# Side-chain chemistry of a minibinder against a DUF433 domain-containing protein

This site on a DUF433 domain-containing protein posed a problem of mixed chemistry. Aromatic and methionine side chains lay among both basic and acidic residues, so a binder had to cover nonpolar surface while accommodating charges of either sign.

Target sequence: MIEYKAIIKRNPNKRFGKPCVRDTRITVFDVLGWLASGMTIDEIIDDFPELTVDDIKACLAYAADREHKIQHAS

Starting minibinder, 82 residues: ESELSRKFKAAVALVPKSKDAAIKAFDDLFDEQVRLLGGSPEAKDIADWYKHLIRVAIKREKNVVEELADEAVKEFEMLKAQ

Modelled complex:
């Protein structure tokens, strides 16, 4: 599993503290929504050349870890 | 509701009518906000990122355009309050 903690950052001044890729305003939720709509990784990077394949994998890893924590957080 | 919020919602309403008109309306609104904020680097950064996010949303998934517009308005309002 890719280490997303070095890639996914929160900044209270950007996107209201939502998890973003590095120093961008692209949230994990944006990336997940693009993938869910049928965009390929190559299409996402074409639209947002600031992103790498590792950045997109970090978004997926973040989502997977968050889902695991939600299921076990009681 | 602020005047800025109403203007952005008017642009959102164009999306089902014309993608091109909506994109132009958003671009004009973002450029106006950058100008009103003195061309500050932070205002320009907000505008550049949200223009691009909204343009992609208009072309691919319209359901998130209003959410992005609302967030952009709030970020501009937070910047003005500084």
């Amino acid at each position: 599993m890719i280490e997303y903690k070095a890639i996914i950052k929160r900044n209270p001044n950007k996107r209201f503290g939502k998890p973003c890729v590095r120093d961008t305003r692209i949230t994990v939720f944006d990336v997940l929504g693009w993938l869910a709509s049928g965009m390929t990784i190559d299409e996402i990077i074409d639209d947002f050349p600031e992103l790498t394949v590792d950045d997109i994998k970090a978004c997926l890893a973040y989502a997977a870890d968050r889902e695991h924590k939600i299921q076990h957080a009681s | 509701e602020s005047e800025l919020s109403r203007k952005f919602k008017a642009a959102v309403a164009l999306v089902p009518k014309s993608k091109d008109a909506a994109i132009k309306a958003f671009d004009d609104l973002f450029d106006e906000q950058v100008r009103l904020l003195g061309g500050s680097p932070e205002a320009k950064d907000i505008a550049d990122w949200y223009k691009h996010l909204i343009r992609v949303a208009i072309k691919r998934e319209k359901n998130v355009v209003e959410e992005l517009a609302d967030e952009a308005v709030k970020e501009f309002e937070m910047l003005k309050a500084q």

All structures and mutation effects described here came from computation, with no experimental measurement. Each round was compared with its parent sequence, the best design up to that point. Mutated positions belong to the binder, and target residues are identified as such.

## Round 1: D to E at position 45

With D to E at position 45, predicted binding came out weaker than for the parent sequence. D45, in helix 3, had formed a salt bridge with target R25. Glutamate carries the same charge on a longer arm, but the variant could not be placed reliably on the target, so the structural cause remained uncertain. D45 was kept.

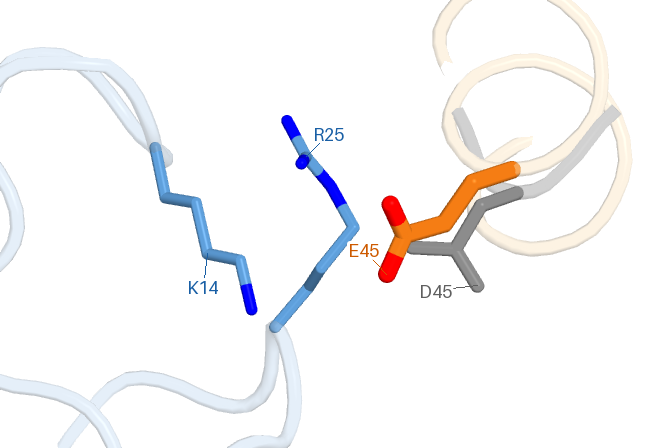
D to E at position 45, with the old side chain in gray, the new one in orange, and target K14 and R25 in blue. Dashes in these pictures mark polar contacts in a single prediction; the text counts only contacts that most of the models share.

## Round 2: H to R at position 52

With H to R at position 52 in place, modelled binding to the target was far stronger than for the parent sequence. The histidine, in helix 3, had rested against target F48 and hydrogen-bonded to the backbone of target D47. Arginine kept the aromatic contact and exchanged the hydrogen bond for a salt bridge with target E50. Nearby, binder V56 gained contact with target W34 and M39, and binder R60 switched its salt bridge from target D47 to target E43.

A long, positively charged side chain probably suited this spot because it could lie along the ring and still reach an acid. The mutation was carried forward.

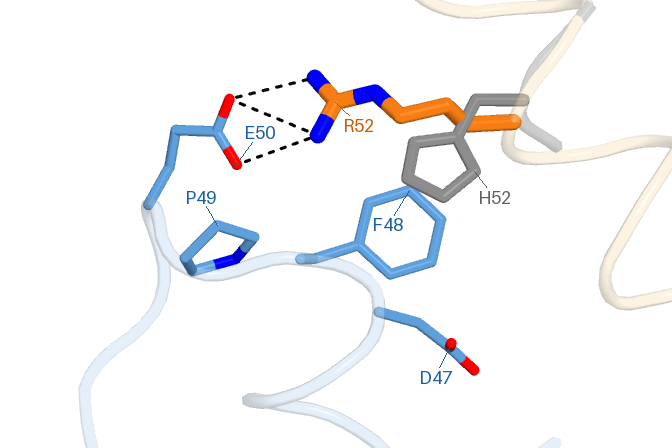
H to R at position 52, beside target D47, F48, P49 and E50.

## Round 3: L to M at position 53

The predicted interaction between the target and the variant with L to M at position 53 suffered badly. Both side chains reached from helix 3 to target W34 and F48. Elsewhere, binder Y50 lost its packing against target R15 and binder E61 left target G33, while binder K62 gained a hydrogen bond to target S37.

Since position 53 kept its partners, the contacts did not readily explain so large a drop. Branched leucine may have fitted the aromatic pair better than the longer, more flexible methionine. L53 stayed.

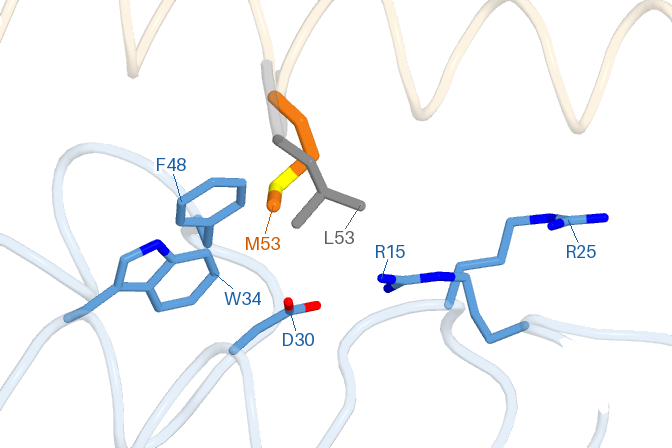
L to M at position 53, with target R15, D30, W34 and F48.

## Round 4: L to K at position 53

The L to K mutation at position 53 severely compromised predicted affinity for the target. Lysine formed a salt bridge with target D30 and still touched target W34, but it lost target F48 and brought its positive charge close to target R15. Binder V56 also lost contact with target W34, and binder Y50 its packing on target R15.

The new ion pair, even with another between binder E42 and target R25, apparently could not repay the lost packing and the likely repulsion. The mutation was dropped.

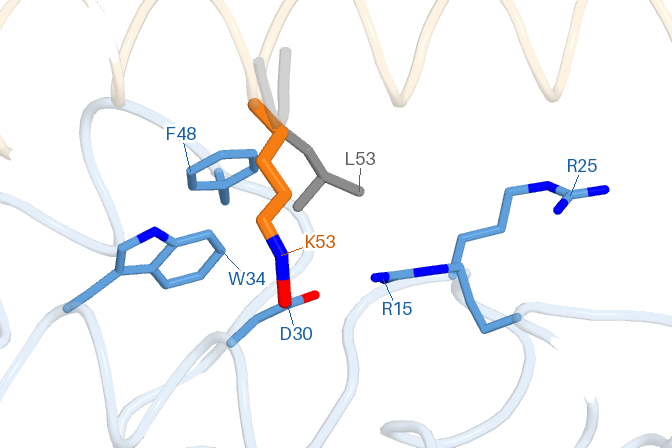
L to K at position 53, among target R15, D30, W34 and F48.

## Round 5: L to E at position 53 and E to N at position 61

With L to E at position 53 and E to N at position 61, computed binding came out far weaker than for the parent sequence. E53 kept target W34, lost target F48 and sat near the like charge of target D30. In the binder's loop, N61 gave up the contacts that glutamate had made with target G33 and S37. Binder Y50 also lost its hydrogen bond and packing with target R15.

The two effects could not be separated, although target R15 and D30 seemed to leave either charge at position 53 with a repulsive neighbour. Neither mutation was kept.

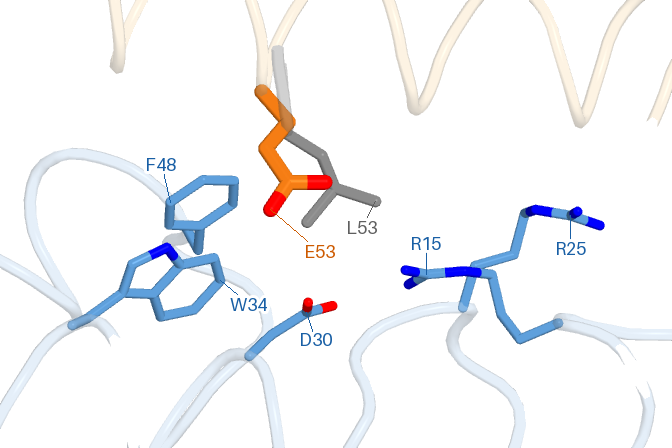
L to E at position 53, near target R15, D30, W34 and F48.

## Round 6: R to H at position 52 and R to M at position 60

With R to H at position 52 and R to M at position 60 in place, predicted binding was far weaker than for the parent sequence. Histidine regained its hydrogen bond to the backbone of target D47 but lacked the salt bridge to target E50. M60, also in helix 3, still lay against target M39 but could not pair with target E43, and binder V56 lost target M39.

Removing both positive charges probably left this acidic edge poorly matched. Round 2 had already favored arginine at position 52, so any separate cost of M60 was unknown. Both arginines were retained.

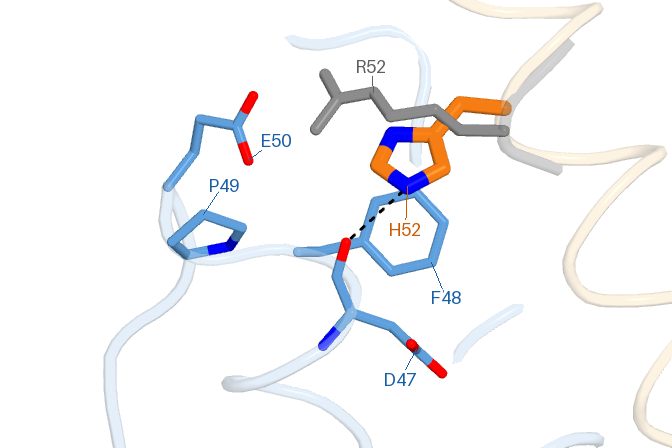
R to H at position 52, with target D47, F48, P49 and E50.

## Round 7: E to Y at position 61

The modelled interaction between the target and the variant with E to Y at position 61 was essentially unaffected. Tyrosine kept the loop's contact with target G33 but not with target S37, and binder Y50 picked up target R25. The exchange of an acid for an aromatic ring mattered so little that this position probably contributed little specific recognition. E61 remained.

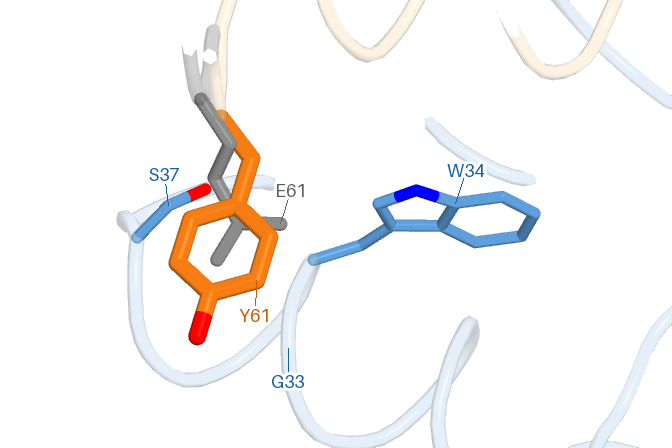
E to Y at position 61, beside target G33, W34 and S37.

## Round 8: W to D at position 49

The W to D mutation at position 49 boosted predicted affinity for the target. Tryptophan had spread from helix 3 across target T24, R25, I26, F48 and E50. The much smaller aspartate packed only against target R25 and formed a salt bridge with it. Binder Y50 also settled against that arginine, while binder D45 lost its own bridge to it and binder E75 lost contact with target F16.

A well-placed charge appeared to be worth more here than broad coverage by a ring, even with the like charge of target E50 nearby. D49 joined the parent sequence.

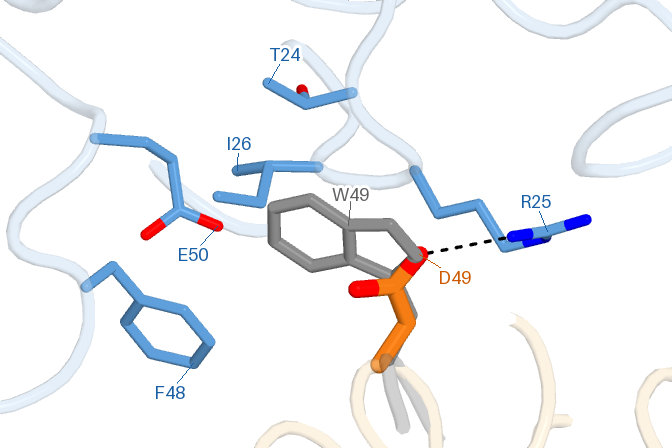
W to D at position 49, with target T24, R25, I26, F48 and E50.

## Round 9: F to A at position 8 and K to P at position 62

With F to A at position 8 and K to P at position 62, computed binding came out stronger than for the parent sequence. Position 8, in helix 1, had no persistent contact with the target before or after. K62, at the start of helix 4, had touched target G33, whereas proline made no lasting contact. Binder E75 regained target F16.

These contacts explained little of the gain. Proline often suits the beginning of a helix, and alanine could have altered the binder's internal packing, but neither was tested alone. Both were carried forward.

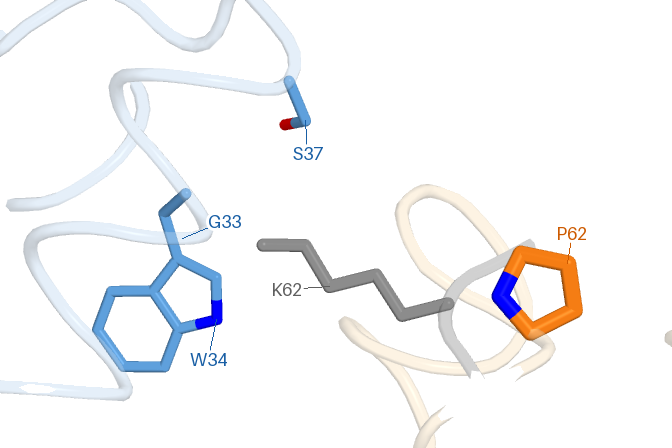
K to P at position 62, with target G33, W34 and S37.

## Round 10: L to Y at position 53 and E to D at position 61

With L to Y at position 53 and E to D at position 61 in place, modelled binding was far weaker than for the parent sequence. Tyrosine kept target W34 and F48, added target R15 and I26, and hydrogen-bonded to the backbone of target R25. However, binder Y50 lost both target arginines, binder E75 lost its hydrogen bond to the backbone of target R15, and the shorter D61 no longer reached target G33.

The bulky ring may have gained its contacts at its neighbours' expense, though D61 could have shared the cost. The pair was discarded.

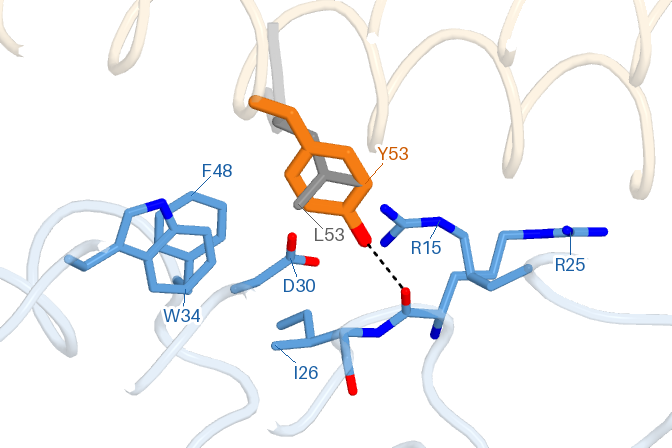
L to Y at position 53, among target R15, R25, I26, W34 and F48.

## Round 11: E to Q at position 75

The predicted interaction between the target and the variant with E to Q at position 75 was about unchanged. E75, in helix 4, had formed a salt bridge with target R25, hydrogen-bonded to the backbone of target R15 and leaned on target F16. Glutamine only grazed target N13, F16 and R25. Binder Y50 also lost target R25, and binder M78 lost target F16.

The contacts did not explain this tolerance, although polar bonds often gain little over the bonds to water they replace. E75 was kept.

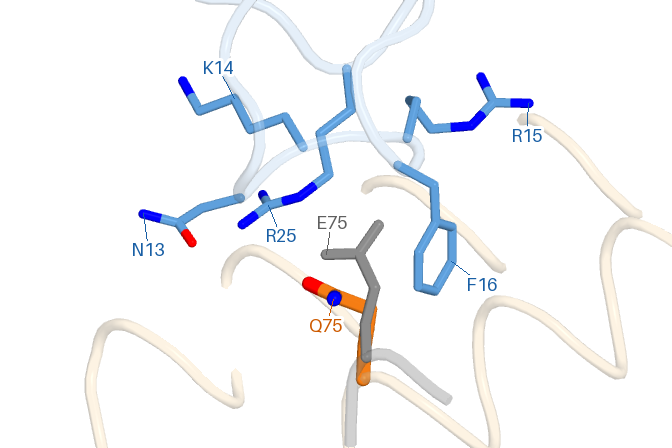
E to Q at position 75, near target N13, R15, F16 and R25.

## Round 12: D to W at position 45 and L to M at position 53

Together, D to W at position 45 and L to M at position 53 compromised predicted affinity. Tryptophan, like the aspartate in this parent sequence, merely brushed target R25. Methionine held target F48 but lost target W34. Binder R52 gained a hydrogen bond to the backbone of target D47, and binder E75 lost target F16.

A poorer fit of methionine would agree with round 3, but the parent sequence had changed since then, so the smaller penalty could not be credited to W45. Neither mutation was adopted.

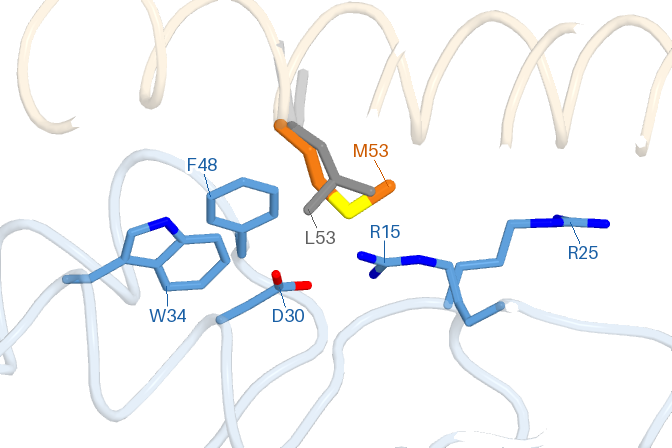
L to M at position 53, beside target R15, R25, D30, W34 and F48.

## Round 13: Y to R at position 50

With Y to R at position 50, predicted binding came out far weaker than for the parent sequence. The tyrosine, in helix 3, had lain against target R15 and R25. Arginine retained only target R15, setting positive charge beside positive charge, and binder E75 lost its hydrogen bond to that residue's backbone. Aromatic rings pair well with arginine, so the mutation probably replaced favorable packing with repulsion. Y50 stayed.

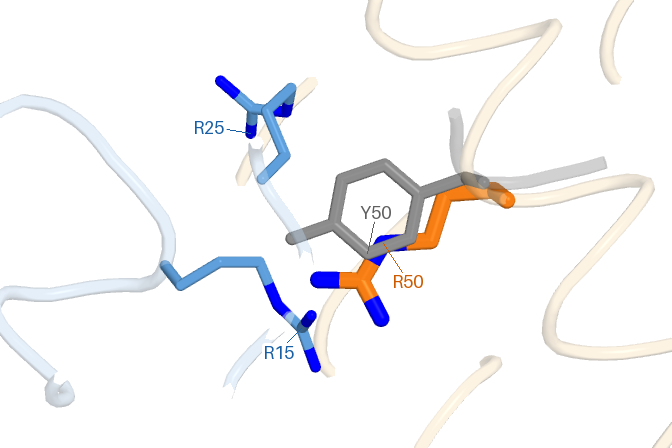
Y to R at position 50, with target R15 and R25.

## Round 14: Y to E at position 50

With Y to E at position 50 in place, computed binding was weaker than for the parent sequence. Despite its complementary charge, glutamate formed no salt bridge, scarcely reached target R15 and lost target R25. Binder L53 gained contact with target D30, but binder E67 lost its salt bridge to target K18 and binder E75 its hydrogen bond to target R15.

Both charged replacements fell short, which suggested that the ring's packing mattered, with repulsion perhaps adding to the penalty for arginine. Tyrosine was again retained.

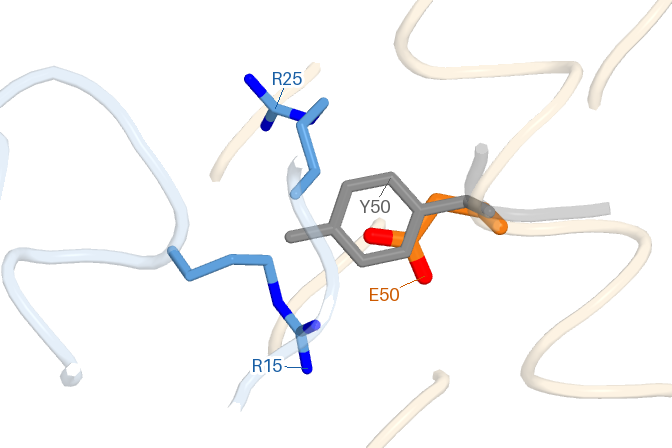
Y to E at position 50, beside target R15 and R25.

## Round 15: E to Y at position 71

The modelled interaction between the target and the variant with E to Y at position 71 was largely unaffected. E71, in helix 4, had formed salt bridges with target R15 and K18 and touched target F16. Tyrosine lay against the same residues without the ion pairs, while binder E67 lost its bridge to target K18 and binder E75 lost target F16. Aromatic packing may have offset the lost charge pairing. The parent sequence kept E71.

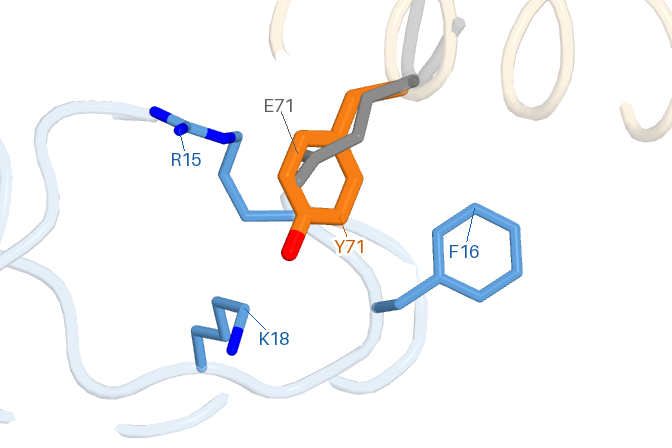
E to Y at position 71, with target R15, F16 and K18.

## Round 16: E to D at position 75

The E to D mutation at position 75 left predicted affinity about where it was. The shorter acid kept the salt bridge with target R25 but lost glutamate's packing and its hydrogen bond to the backbone of target R15. Binder M78 lost target F16, and binder R60 gained target S37. Together with round 11, this suggested that neither exact length nor charge was critical at position 75. The mutation was not carried forward.

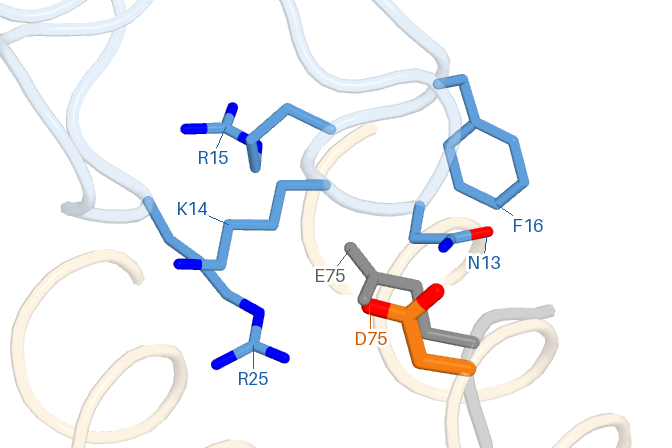
E to D at position 75, near target N13, R15, F16 and R25.

## The resulting design and what the target favored

The best design overall was that of round 9, with predicted binding far stronger than at the start. It combined F to A at position 8, W to D at position 49, H to R at position 52 and K to P at position 62.

Final sequence: ESELSRKAKAAVALVPKSKDAAIKAFDDLFDEQVRLLGGSPEAKDIADDYKRLIRVAIKREPNVVEELADEAVKEFEMLKAQ

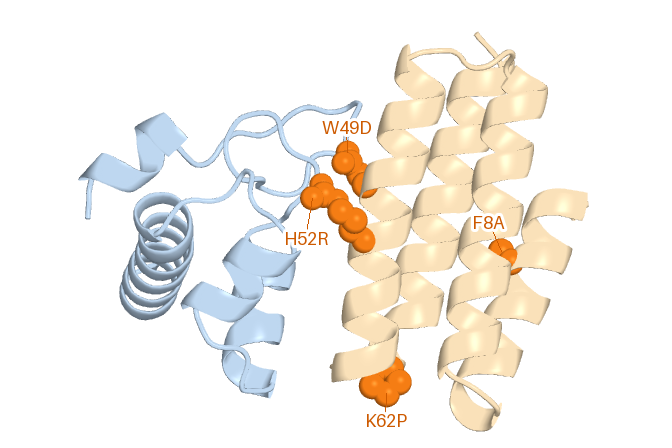
The whole final complex, with the target in pale blue, the binder in pale orange and the side chains that differ from the start as orange spheres.

The predictions favored an interface carried by helix 3. Position 53 called for a compact, branched nonpolar side chain, leucine, against target W34 and F48, with binder V56 extending that patch. On the basic side, they favored a small acid at position 49 for target R25 and an aromatic ring at position 50 against target R15 and R25. On the acidic side, they favored arginine at position 52 for target F48 and E50. Binder R60 paired with target E43, though it was never varied alone, and binder A8 and P62 were favored as a pair.

Helix 4 covered target F16 and offered acids to the surrounding basic residues, but positions 71 and 75 tolerated the single mutations tried, as did loop position 61. The predictions argued against charge, extra bulk or a flexible chain at position 53, against replacing the ring at position 50 with a charge, especially a positive one, and against histidine at position 52. Additional contacts alone were a poor guide to predicted binding.